The target was a DNA-binding MarR family transcriptional regulator from the Terrabacteria group.

Target sequence: MTTSKRRRIPTRRELDIWRGHIETYDILRNRVETRLHRDSQLSTGDYRVLLALSEAEDHTLRSSTLAAHIEWERSRLSGHLGRMEKRGLVRREPCAEDARGSQVVLTEEGARAFHASTVPHLQAIKEIFVDAFTDEQLDVLGEATTALRAHLGLPPVVPGGKSPRPENRTSEA

Starting nanobody, numbered sequentially along its chain: QLQLVESGGGLVQAGGSMRLSCAASRNVIHRLVGWHRQAPGKQRELVAKILLDITDYADSVKGRFTISRDNTKNTVYLQMNSLKVEDTAVYYCAAIAPLYPPSYWGQGTQVTVSS

Every structure and binding outcome here is a prediction drawn from a modeled interface, and none was measured.

The first candidate carried N27H+H30V in CDR1. In the starting design, the initial parent, N27 grazed target S54 and E55, while H30 rested against target F114 and hydrogen-bonded to H115. With the pair introduced, predicted affinity fell sharply, and the parent was kept. No reliable pose emerged. Valine cannot replace histidine's side-chain hydrogen bond, but either substitution could have been responsible.

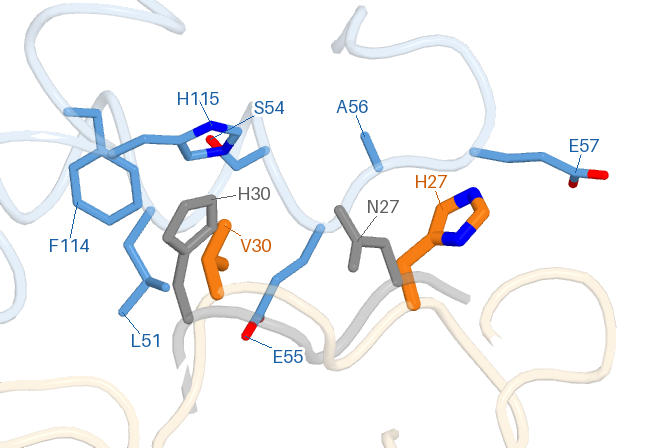
N27H+H30V near target S54, E55, F114 and H115, with old side chains in gray, new ones in orange and target residues in blue. These views use one predicted model apiece and draw its polar contacts as dashes; a bond that most other predictions lack is treated as absent in the text.

The next candidate was I29T+P102R. Binder I29, in CDR1, only brushed target H115, and P102, in CDR3, had no lasting contact. Owing to these substitutions, the modeled complex strengthened, and this design became the parent. T29 made no steady contact, whereas R102 formed a salt bridge with target E71. The pose shifted: binder N27 met target E55, binder L99 engaged target T44 and R48, and binder Y100 left R48. The new charge pair plausibly helped, although the two substitutions were not separated.

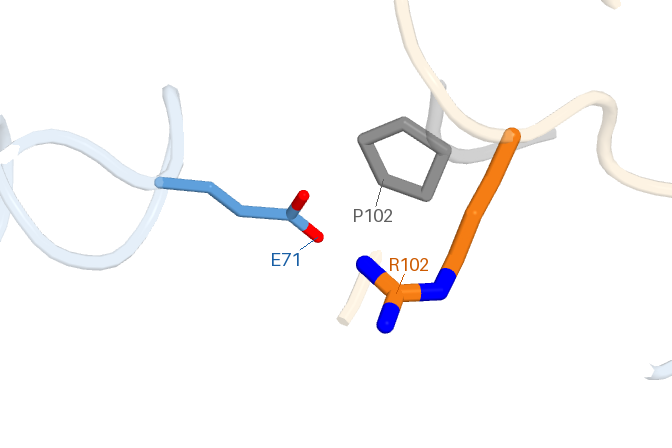
P102R beside target E71.

L52F enlarged a CDR2 residue that lay against target H115 and T118. The model suggested that it enhanced recognition of the target, and it was carried forward. F52 kept both contacts and added target V119, so the ring probably covered this helix more fully. As the pose adjusted, binder N27 hydrogen-bonded to the target S54 backbone and binder H30 packed against H115, while some contacts with target R48, E71 and L122 lapsed.

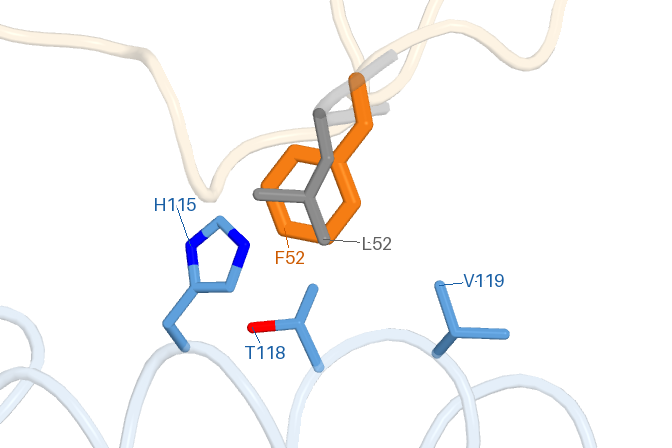
L52F with target H115, T118 and V119.

R31Q+Y100F altered two loops. In CDR1, R31 formed a salt bridge with target E55; in CDR3, Y100 now leaned on target L51 and I70 and hydrogen-bonded to the H69 backbone. For the binder carrying both, predicted association was strongly disfavored relative to the parent, which stayed. The candidate could not be placed with confidence. Glutamine lacks arginine's charge and phenylalanine lacks tyrosine's hydroxyl, so either loss might have mattered.

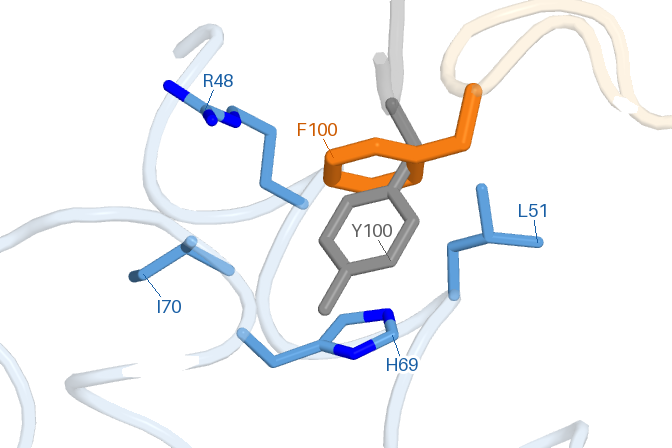
Y100F among target R48, L51, H69 and I70.

L51I changed the branching of the binder's own L51, a CDR2 residue touching target T118. With it introduced, predicted affinity held about steady, and the parent was retained. I51 reached target L122 as well as T118, and binder P101 met target L51. However, binder L99 lost target H121, and binder Y100 lost its contacts with target L51 and H69. Gains and losses may have canceled.

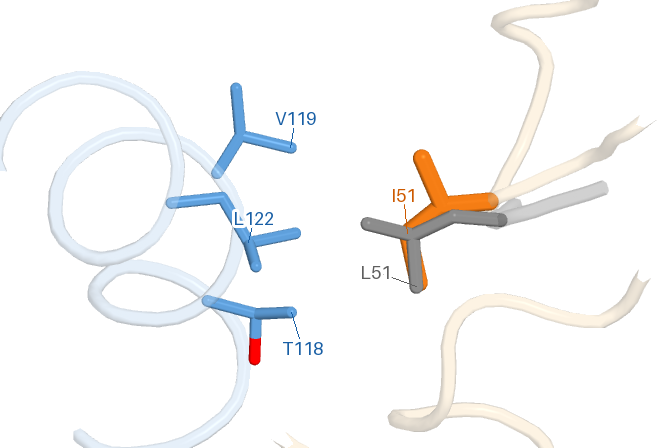
L51I with target T118, V119 and L122.

Y100D put a short, acidic side chain in place of the tyrosine that touched target L51, I70 and the H69 backbone. Owing to this substitution, the modeled complex strengthened greatly, and the candidate became the parent. D100 itself only grazed target L51. The pose moved, however, and binder R102 traded its salt bridge with target E71 for hydrogen bonds to both the side chain and backbone of target H69. Removing the bulky ring may have let CDR3 settle more favorably, a reminder that a residue with several contacts need not be the best occupant of its position.

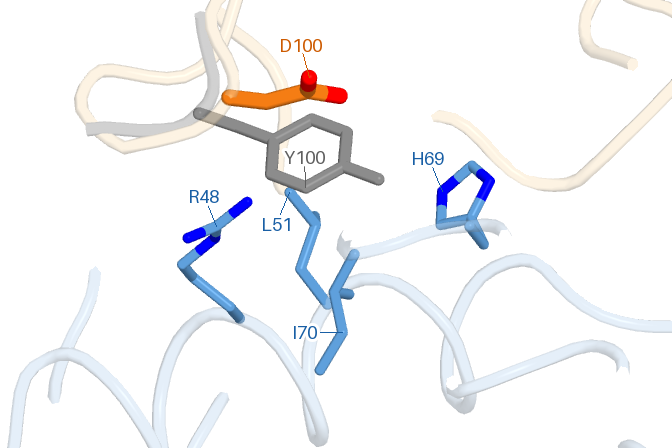
Y100D among target R48, L51, H69 and I70.

R26M+H30Q returned to CDR1, where R26 skimmed target E55 and H30 packed against target F114 and H115, hydrogen-bonding to the latter. The model suggested that the pair severely hindered recognition, and it was set aside. M26 packed against E55. Q30 preserved the histidine's packing but hydrogen-bonded to target T118 instead, and binder I54 lost target V119. The redirected bond or the loss of positive charge near E55 could have been costly.

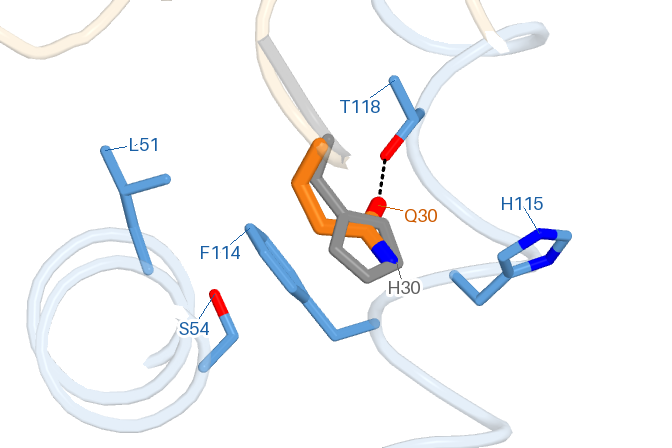
H30Q with target F114, H115 and T118.

L51I was then tried in the D100 parent, where binder L51 still touched target T118. For the binder carrying it, predicted association was on par with the parent, so leucine stayed. Isoleucine again added target L122, this time without other contact changes, suggesting that the extra contact was worth little.

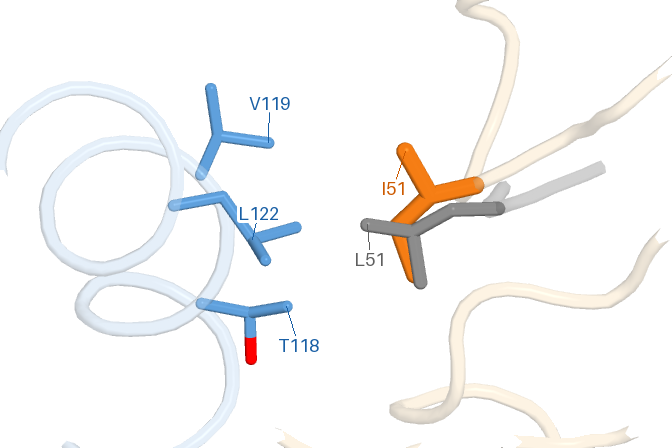
L51I beside target T118, V119 and L122.

H30N+R102G replaced the histidine on target F114 and H115 and the arginine on target H69. With both introduced, predicted affinity fell steeply, and neither was kept. N30 held only F114, and G102 had no stable partner. In the shifted pose, binder N27, I54 and L99 lost their respective contacts with target S54, V119 and H121. Shortening both side chains probably loosened the wider interface, though their shares of the loss were unknown.

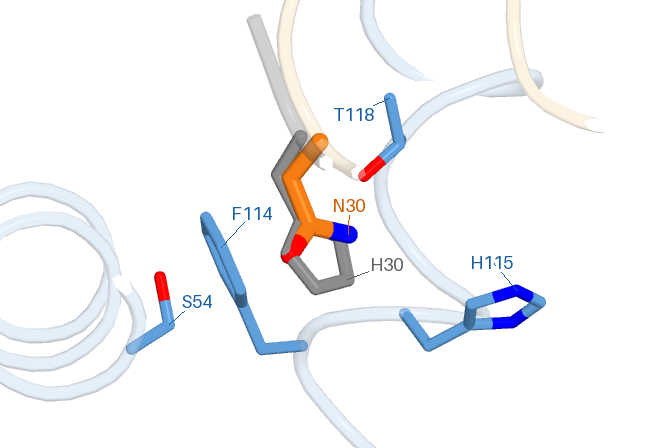
H30N near target S54, F114, H115 and T118.

F52L restored leucine where phenylalanine spanned target H115, T118 and V119. Owing to this reversal, the modeled complex weakened, and F52 was retained. L52 no longer reached V119, although the pose shifted and binder L51 regained target L122. The comparison now agreed in both directions, supporting the idea that the larger ring fitted this helix better.

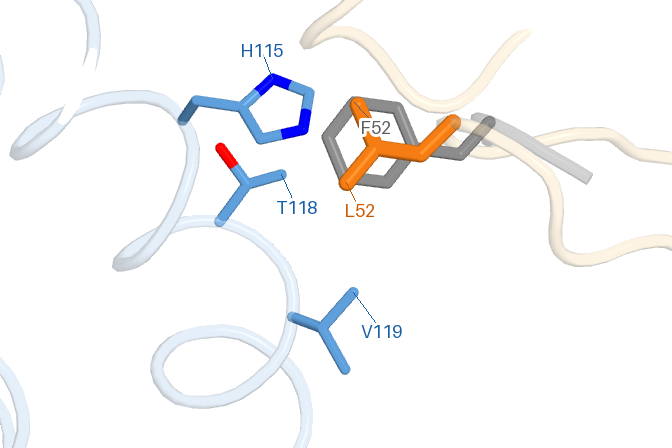
F52L with target H115, T118 and V119.

L51V+L99Q changed two binder leucines: L51 on target T118, and L99, in CDR3, on target T44, Y47 and H121. The model suggested that the pair left recognition essentially unaffected, and the parent stood. In an adjusted pose, V51 touched target L122 instead. Q99 kept the leucine's partners, added target R48 and hydrogen-bonded to H121. That bond may only have repaid the cost of taking an amide out of water, or the substitutions may have offset each other.

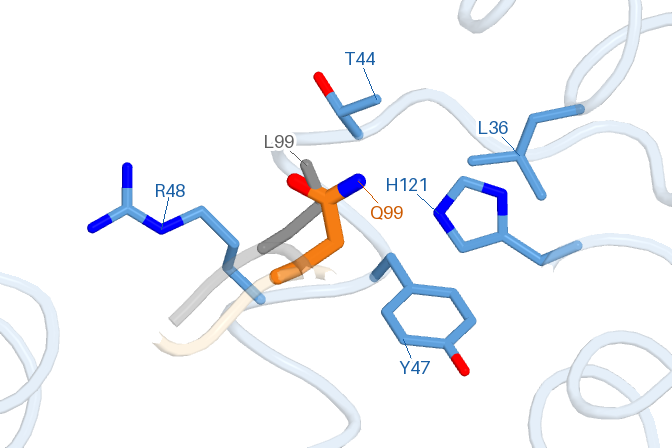
L99Q among target T44, Y47, R48 and H121.

A97V+R102P lay within CDR3, where A97 lightly touched target Y47 and L51, and R102 hydrogen-bonded to target H69. For the binder carrying this pair, predicted association was heavily disfavored, and the parent remained. No dependable pose was found. Proline cannot reproduce arginine's hydrogen bonds, and valine might have crowded its neighbors, but neither explanation was isolated.

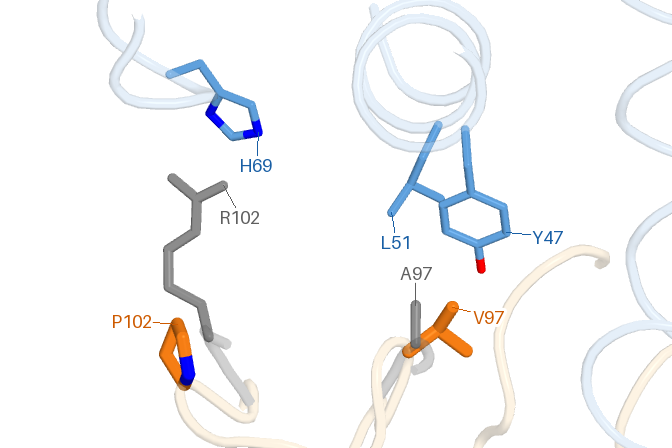
A97V+R102P laid onto the parent's pose, with target Y47, L51 and H69.

L99F placed a ring where binder leucine nestled against target T44, Y47 and H121. With it introduced, predicted affinity fell, and L99 was kept. The pose shifted, and F99 retained T44 and H121 but exchanged Y47 for target V32. Since glutamine had been tolerated alongside L51V, shape seemed to matter more here than hydrophobicity, with the rigid ring fitting less well.

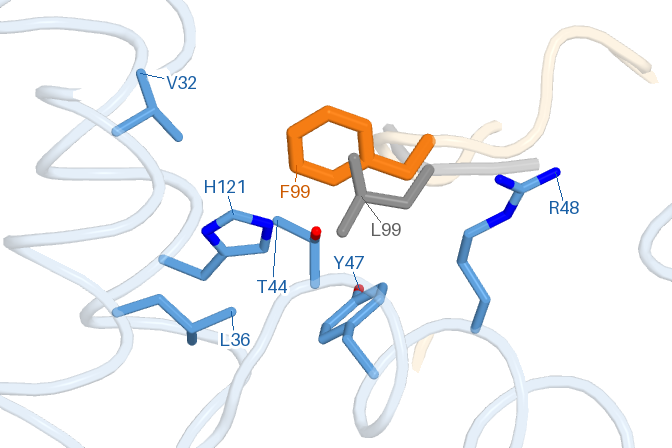
L99F among target V32, T44, Y47 and H121.

H30M+F52Y changed two binder residues sharing one target helix, H30 on F114 and H115, and F52 on H115, T118 and V119. Owing to the pair, the modeled complex weakened, and the parent was unchanged. M30 kept the packing but lacked the hydrogen bond. Y52 hydrogen-bonded to target T118 and the H115 backbone, yet lost V119. The new polar contacts apparently did not make up for what was given up at one or both positions.

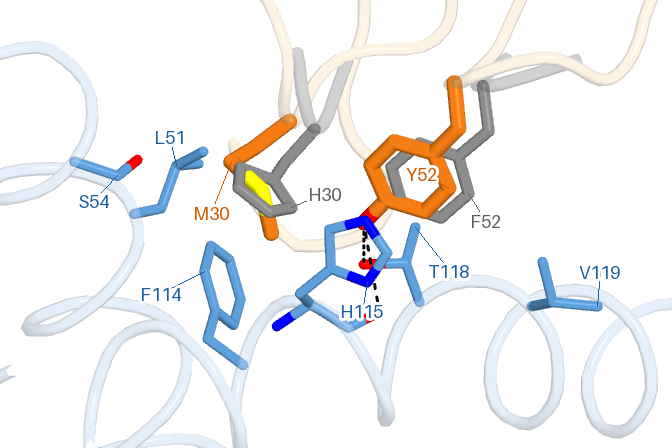
H30M+F52Y with target F114, H115, T118 and V119.

R102T altered only the binder arginine that packed against and hydrogen-bonded to target H69. The model suggested that it hindered recognition, so arginine stayed. T102 made no persistent target contact. Threonine was probably too short to reach H69, and this single substitution gave direct support to a contribution from R102.

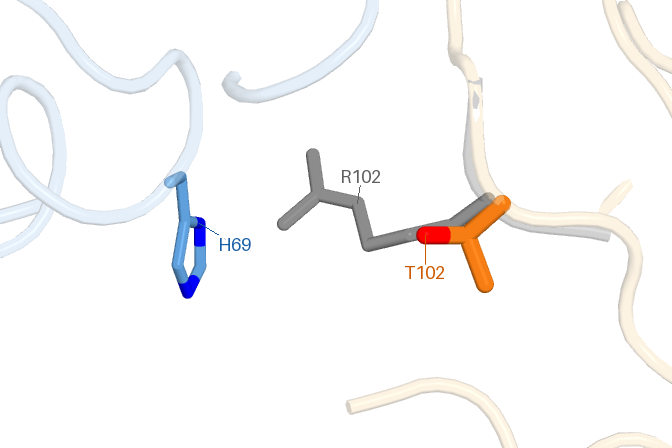
R102T beside target H69.

R31N replaced the binder arginine that lay against target E55 and formed a salt bridge with it. For the binder carrying it, predicted association was strongly disfavored relative to the parent, and it was discarded. No trustworthy pose remained to inspect. A short, neutral amide cannot supply the charge pair, whose loss could also account for the earlier result with R31Q+Y100F.

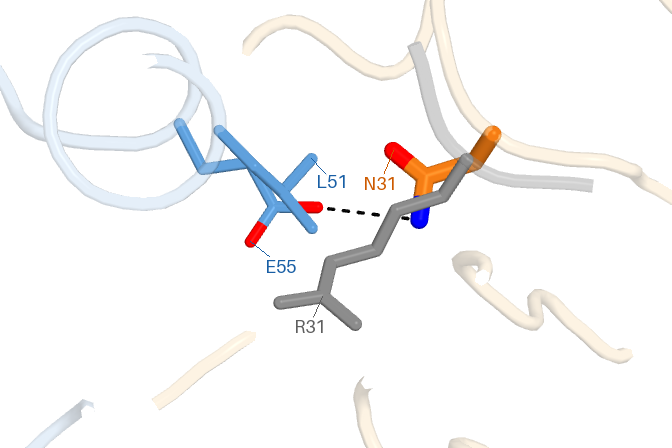
R31N near target L51 and E55.

The best design overall carried I29T+L52F+Y100D+P102R. It had a confidently modeled interface and was predicted to bind far better than the start.

Its sequence: QLQLVESGGGLVQAGGSMRLSCAASRNVTHRLVGWHRQAPGKQRELVAKILFDITDYADSVKGRFTISRDNTKNTVYLQMNSLKVEDTAVYYCAAIAPLDPRSYWGQGTQVTVSS

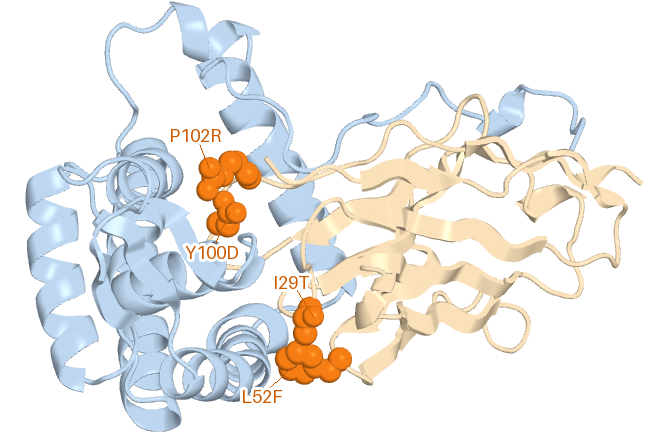
The whole final complex, with the target in pale blue, the binder in pale orange and side chains differing from the start as orange spheres.

Against this target, the predictions favored long, basic side chains at two binder positions: R31 to pair with target E55, and R102 to hydrogen-bond with target H69. They preferred phenylalanine to leucine at binder position 52, across target H115, T118 and V119, and aspartate to tyrosine at 100. Histidine at 30 combined packing with a hydrogen bond to target H115; every candidate replacing it fared worse, though each carried a second substitution. Position 99 suited a nonaromatic side chain such as leucine against target T44, Y47 and H121, while position 51 tolerated similar aliphatic residues.

Binder N27 hydrogen-bonded to the target S54 backbone, but was never varied alone. Other supporting contacts came from positions left untested: binder I54 on target V119, binder P98 on target Y47, H121, L122 and I125, and framework R44 and W105 on the target loop around P159. The predictions argued against neutralizing R31, shortening R102, shrinking F52 or placing bulky aromatic rings at binder positions 99 and 100.